# A nanobody against a putative transcriptional regulator

Target, a putative transcriptional regulator from Betaproteobacteria (possibly a single domain): MIRLRLTELLADESFRRGRRVELLEVAQATGIHRTTLSKMVNVRGYNATLANVDALCKFFRCGVGDIATYVRDEDVPAAAGDVRSAPEQP

Starting nanobody: DVQLVESGGGVVQPGGSLRLSCVASGYTYGIKVMGWYRQAPGKEREKVAHISSFGRLHYADSAKGRFTISRDESKNTVYLQMNSLRPEDTAAYYCRAIDILTLNFYWGQGTLVTVSS

Predicted structure:
Amino acid sequence: MIRLRLTELLADESFRRGRRVELLEVAQATGIHRTTLSKMVNVRGYNATLANVDALCKFFRCGVGDIATYVRDEDVPAAAGDVRSAPEQP
Amino acid sequence: DVQLVESGGGVVQPGGSLRLSCVASGYTYGIKVMGWYRQAPGKEREKVAHISSFGRLHYADSAKGRFTISRDESKNTVYLQMNSLRPEDTAAYYCRAIDILTLNFYWGQGTLVTVSS
């Protein structure tokens, strides 16, 4: 599955700034709804749009490979599959 | 919860070397960003070096070329190798970490480094 590394990017940015950078701040800067960002963090296999990925690359000044990674199915906790992905793509 | 414990501080002559260690304990699964700060007497705490969640190394200008940060993930430990120490490096050195799951910051208690003749 494709895992979105938004939590890692938030932590790196928070460390760089010396203060918490939370989803609301990212939403305000990128125009991505806070609920969508929350799903990228909390929903396993969330189907984010490429437009969302593009905006995050601009905000974090990173590449797509910094945002998204492939995780083997055997390395994914079984309980994580219980969370339903929302059909909120643009 | 997470605790950070520094060690390796001490008194050294100018030009000498020290290796600082910071061990993270507790629930450390999300501890992916770790680094070092320092505070000299009468000065503000300043960043020295850190390792990003992607393993990238970052150094303050005062540390470049003299200090090396590294990590042993199997031991939840970050190191700061300090070479060519100067009296200006005299400070309390603090480990800092952030948990990627909670965005909580953690500080160690600090270890004192004194560089004097």

The site on the target comprises helical residues T7 to D12, S14, F15 and D66, with loop residues R5 and G18 to E22. The starting binder surrounds the target's F15 with residues from all three CDRs and the framework. Its CDR2 faces the target's R5, E8, D12 and D66, and its CDR3 extends to the target's R20.

All structures and binding effects here are computed predictions, not experimental findings. Numbering runs sequentially along each chain rather than following an antibody scheme, and every mutation is in the binder.

## The CDR loops along the target helix

Step 1 makes F54Y+T102R+F105I, and the consequence is greatly weakened predicted binding. The model cannot place this variant reliably, so only the old contacts are known. In CDR2, F54 lies against the target's R5, E8, L9 and D66. In CDR3, T102 makes a backbone hydrogen bond to target R20, and F105 covers target S14, F15, R19 and R20. Losing that broad ring or bringing arginine near R20 could each be costly.

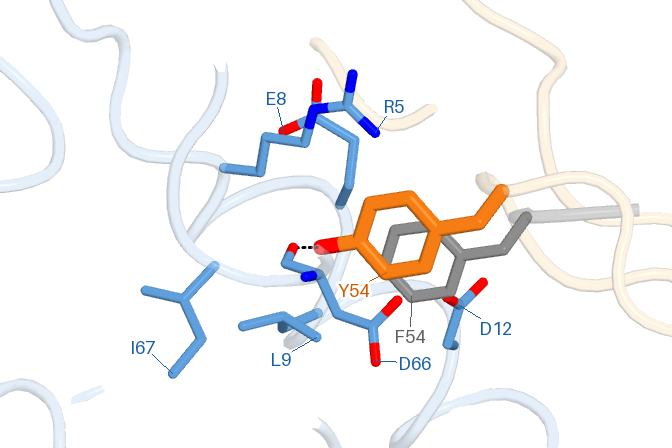
F54Y near target R5, E8, L9 and D66, with the old side chain gray, the new one orange and target residues blue. These views use one predicted model apiece and draw its polar contacts as dashes; the text follows the consensus of the predictions, so the two can differ.

In step 2 the binder is altered by V33D+S52D+T102I, and its predicted grip loosens sharply. Again no dependable complex emerges. V33, in CDR1, normally rests against the target's A11, D12 and F15, while S52 grazes D12. Aspartates here would probably crowd negative charge beside that carboxylate, although T102I cannot be cleared of blame.

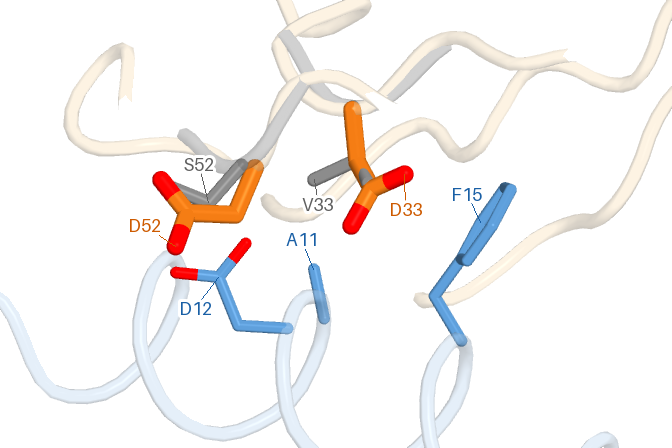
V33D+S52D laid onto the earlier design's pose, near target A11, D12 and F15.

Step 3 assesses V33P+F54L+L57T, whose predicted binding is stronger than that of the starting design. P33 keeps the target's A11 and F15 but leaves D12. L54 keeps target R5, E8 and D66 but leaves L9, and position 57 has no lasting contact either way. The contacts do not explain the gain, though proline might help by stiffening CDR1. All three mutations carry forward in the new best design so far.

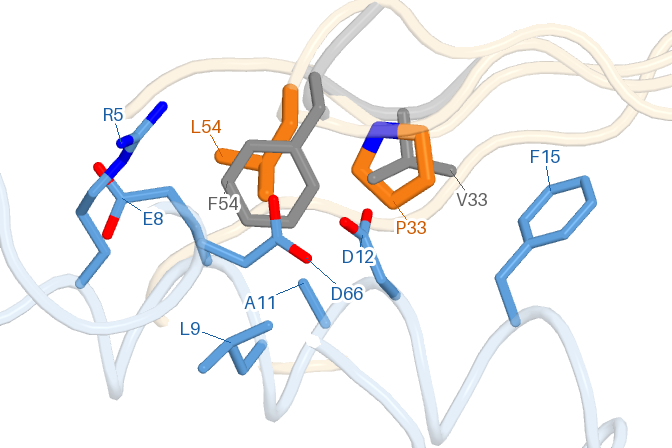
F54L+V33P with target R5, E8, A11, F15 and D66.

The consequence of P33M+L54Y+N104E in step 4 is much weaker predicted binding. M33 adds contact with target D12, and E104 turns a CDR3 hydrogen bond to target R20 into a salt bridge. Y54, however, retains only the target's R5, giving up E8 and D66. An attractive new charge pair does not guarantee a better interface.

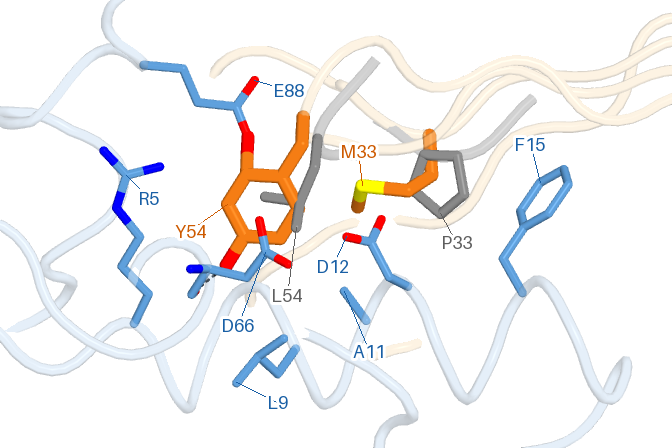
L54Y+P33M with target R5, A11, D12 and F15.

Step 5 alters the binder by G35A+S52Y+R56N, greatly loosening its modelled grip. A35 in CDR1 and Y52 in CDR2 press more closely on the target's F15 and D12, respectively. Yet N56 loses the salt bridge that R56 makes with target D66, and the binder's Y37 and L54 slip off target F15 and E8. The missing bridge and the added bulk are both plausible causes.

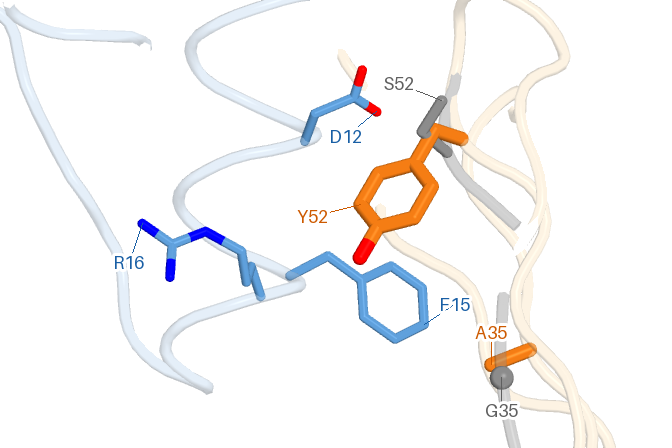
S52Y+G35A beside target D12 and F15.

## Around the target's F15 and its flanks

The variant in step 6 is M34Y+I98R+L103F, and its predicted binding falls far below that of the best design so far. Its placement is too uncertain to read. Beforehand, M34 in CDR1 only brushes target F15, while in CDR3 I98 lies against target A11, S14 and F15, and L103 against A11 and R20. Arginine at 98 would put a charge on a largely nonpolar patch, and the two new rings may not fit.

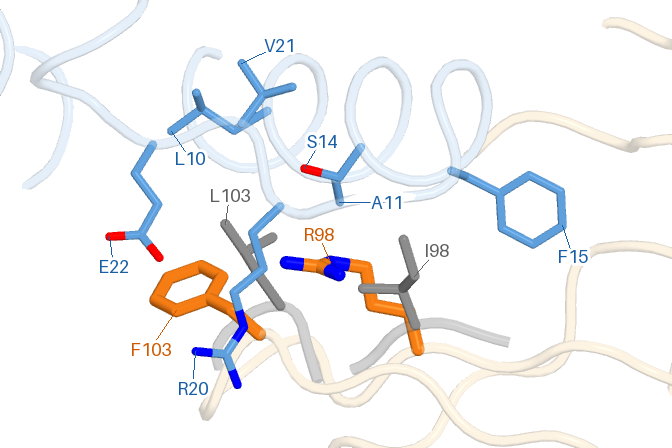
L103F+I98R laid onto the earlier design's pose, near target A11, S14, F15 and R20.

Step 7, S53K+R96L+A97V, results in greatly weakened predicted binding. In CDR2, K53 gains a salt bridge with target E8, but it comes close to the positive target R3 and forfeits the hydrogen bonds S53 makes to target D12. In CDR3, L96 still meets target F15, V97 has no stable contact, and F105 loses F15. New hydrogen bonds from the binder's Y37 to the target backbone apparently do not compensate.

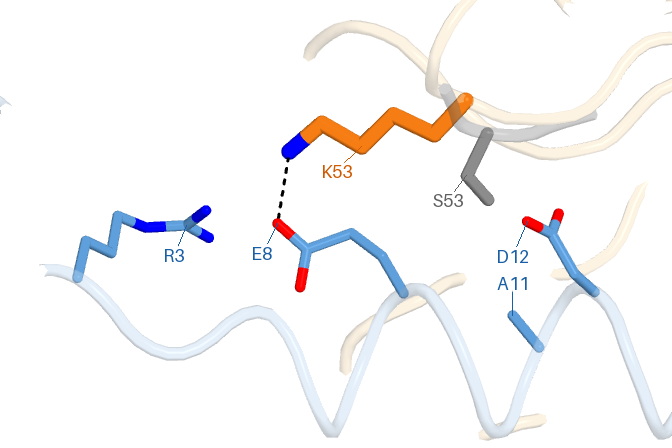
S53K among target R3, E8 and D12.

With G35F+S52Y+F105W in step 8, the binder's predicted grip becomes far looser. The model finds no trustworthy arrangement. G35 and S52 only skim the target's F15 and D12, and F105 already fits against target S14, F15, G18 and R19. Every replacement is larger, so crowding is a reasonable guess.

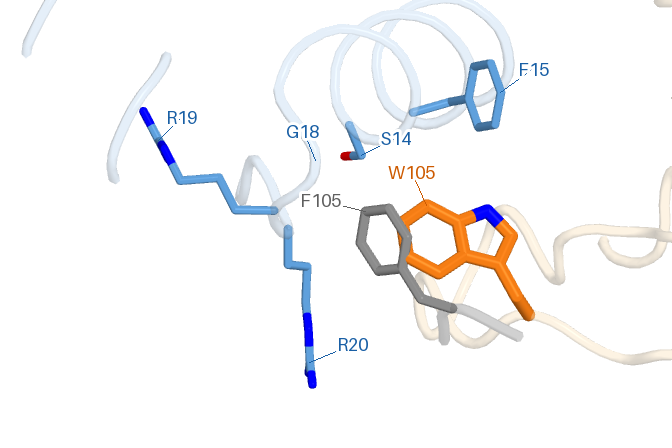
F105W beside target S14, F15, G18 and R19.

Step 9 examines S53A+L101I, which is predicted to bind more strongly than the best design so far. A53 gives up the serine's side-chain hydrogen bond to target D12, but keeps its backbone bond there and its contact with target E8. Neighboring L54 gains a backbone bond to D12 as well. In CDR3, I101 trades a faint touch on target T7 for contact with target R84. Either mutation could be responsible, and both are kept.

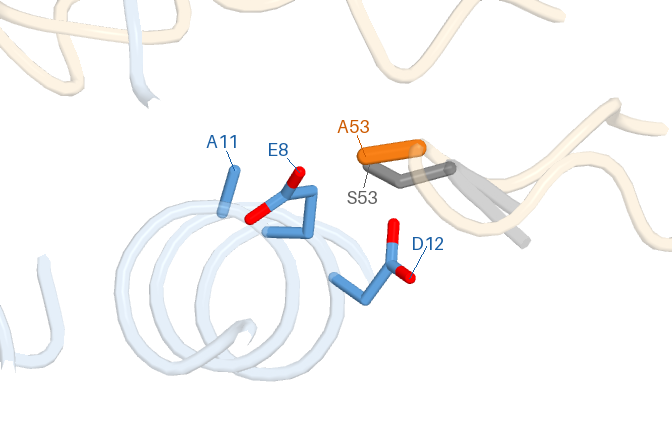
S53A with target E8, A11 and D12.

## The two edges of the site

The consequence of L54P+F105L in step 10 is weakened predicted binding. Proline has no backbone NH to donate, and P54 loses the hydrogen bond to target D12, along with contact with target E8 and D66. At the opposite edge, L105 lies along the target's G18, R19 and R20 but no longer reaches S14 or F15. Both losses could contribute.

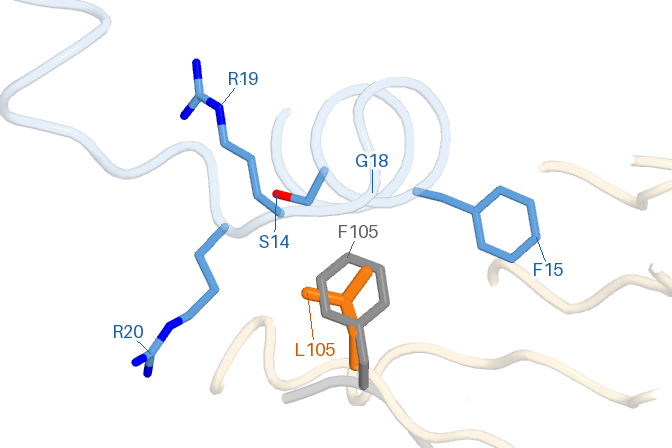
F105L with target S14, F15 and G18 to R20.

Step 11 alters the binder by K32R+I101R+N104K, leaving its predicted grip about as it was. In CDR1, R32 forms a salt bridge with target E8, where lysine had only glancing contacts elsewhere. Meanwhile R101 leaves target R84, and K104 loses the hydrogen bond to target R20. Gains and losses may cancel, or these contacts may matter little. The mutations are not kept.

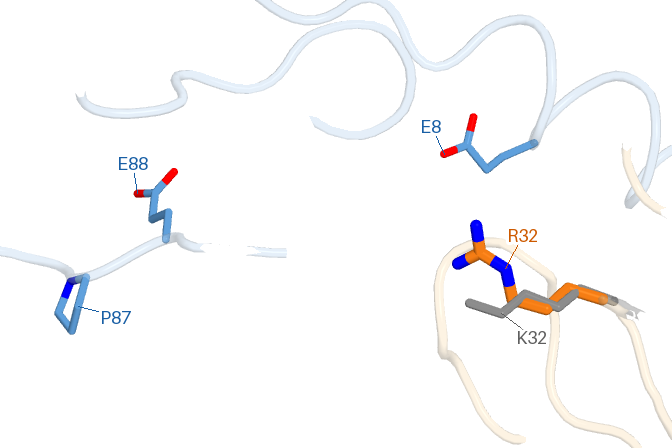
K32R near target E8, P87 and E88.

## Nonpolar contacts with the target's A11 and F15

Step 12 concerns P33A+R96H, whose computed binding is far weaker than that of the best design so far. Both new residues still touch target F15. A33 loses target A11, although the binder's I100 picks it up. Such modest shifts hardly explain so large a drop; alanine may be too small, or histidine poorly suited beside F15.

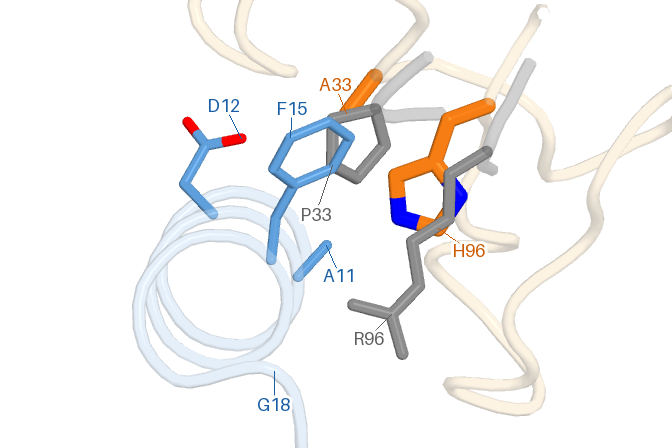
P33A+R96H with target A11, D12 and F15.

In step 13, P33V+L103Q brings a large loss of predicted binding. V33 touches the target's A11 and F15 just as proline does. Q103 makes a backbone hydrogen bond to target R20 but loses leucine's packing against A11 and R20. The whole binder shifts, with its F105 leaving target F15 and its L54 losing the bond to target D12. The polar glutamine is the likelier cause, though it is not tested alone.

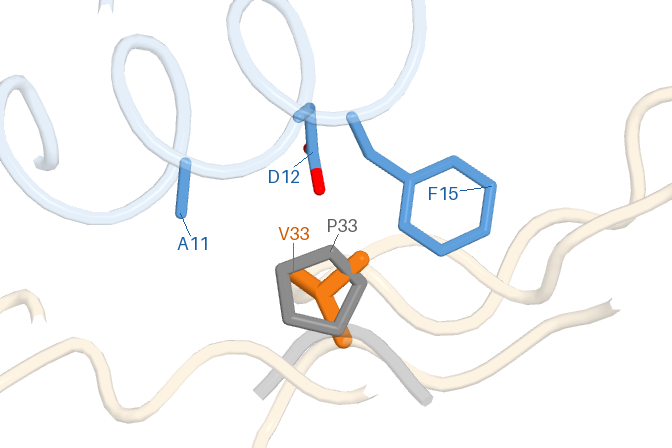
P33V beside target A11, D12 and F15.

The binder is altered by L103A+N104Y in step 14, and its modelled grip loosens. A103 still meets target R20 but no longer reaches A11. Y104 exchanges the hydrogen bond to R20 for contact with target Q89. Together with the previous step, this suggests that position 103 benefits from a nonpolar side chain long enough to span A11 and R20.

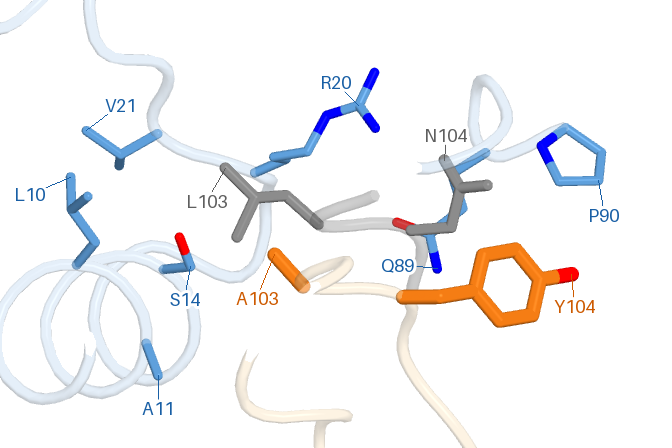
L103A+N104Y with target A11, R20 and Q89.

## CDR2 and CDR3 across the site

Step 15 assesses P33V+A53S+L54R, whose predicted binding is on par with that of the best design so far. V33 keeps the target's A11 and F15, and S53 adds hydrogen bonds to target R5 and D12. R54 forms a salt bridge with target D66 and a hydrogen bond to the backbone of target G65, but sits near the like-charged R5, which may offset those gains. Valine at 33 is tolerated in this company, strengthening the suspicion about L103Q. None of the three is kept.

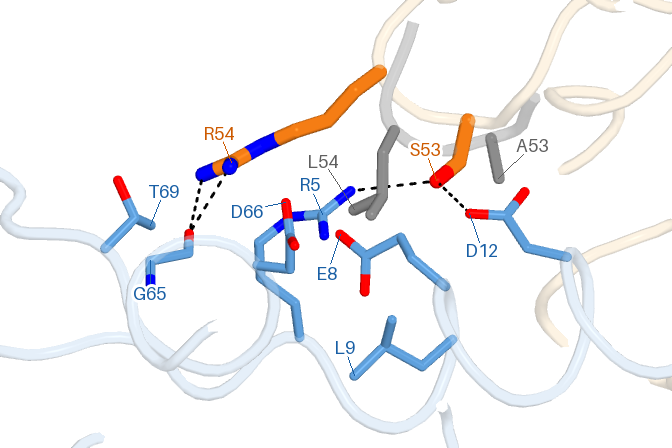
L54R+A53S with target R5, D12, G65 and D66.

The consequence of A53R+I100M+F105S in step 16 is greatly weakened predicted binding. The complex cannot be modelled with confidence. Arginine replaces a small residue tucked against the target's E8 and D12, recalling the lysine of step 7. Methionine replaces the branched CDR3 side chain lying on target T7 and E8, and serine removes the ring covering target F15. Any of these could disrupt the fit.

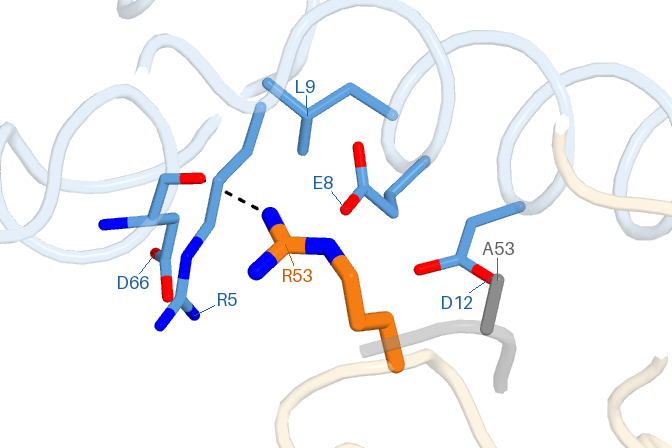
A53R near target R5, E8, D12 and D66.

Step 17 alters the binder by G55D+R96I+A97G, tightening its predicted grip, and all three mutations are kept. Neither D55 in CDR2 nor G97 holds a lasting target contact. I96 meets target F15 as arginine does, but without a charge. The binder's K47 and L103 gain target F15 and L10, while its Y37 leaves F15, L54 loses its bond to target D12, and R56 nears the positive target R5. A more nonpolar setting for F15 may help, but leucine at 96 belongs to a failing combination in step 7, so this remains uncertain.

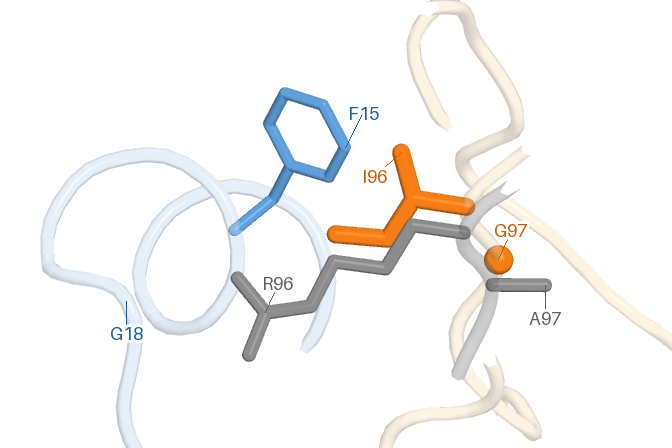
R96I+A97G near target F15 and G18.

## What this target wants from a binder

The best design overall comes from step 17 and carries V33P+S53A+F54L+G55D+L57T+R96I+A97G+L101I. It has a confidently modelled interface and is predicted to bind far better than the starting nanobody.

Final sequence: DVQLVESGGGVVQPGGSLRLSCVASGYTYGIKPMGWYRQAPGKEREKVAHISALDRTHYADSAKGRFTISRDESKNTVYLQMNSLRPEDTAAYYCIGIDIITLNFYWGQGTLVTVSS

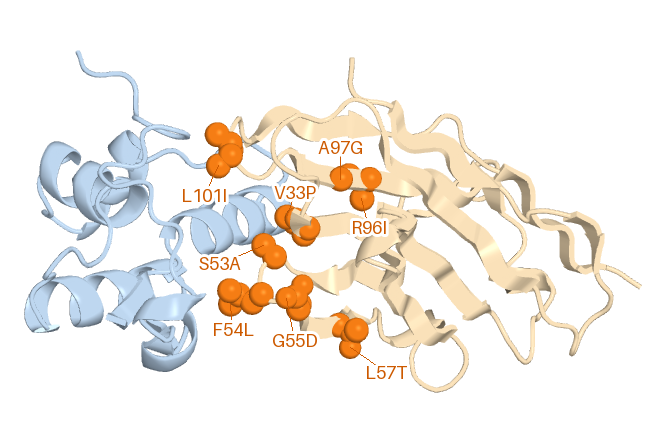
The final complex, with the target pale blue, the binder pale orange and side chains that differ from the start as orange spheres.

The predictions favor a largely nonpolar cradle for the target's F15, made by the binder's P33, I96, I98 and F105, with framework K47 and H50 alongside. Proline or valine can serve at 33, and every variant that replaces F105 fares worse. Along the target helix they favor I100 against T7 and E8, and L103 spanning L10, A11 and R20, with N104 hydrogen bonding to R20.

In CDR2 they favor a small residue at 53, whose backbone bonds to target D12, leucine at 54 against the target's R5, E8 and D66, and R56 paired with D66.

They disfavor acids or bulk at binder positions 33 and 52, larger residues at 35, long basic side chains at 53 or 98, tyrosine or proline at 54, and a short or polar residue at 103. Because mutations always arrive in groups, these preferences are inferences. Throughout, extra salt bridges do not by themselves bring better predicted binding, and the improving designs all keep the binder's I98, L103 and F105 in place.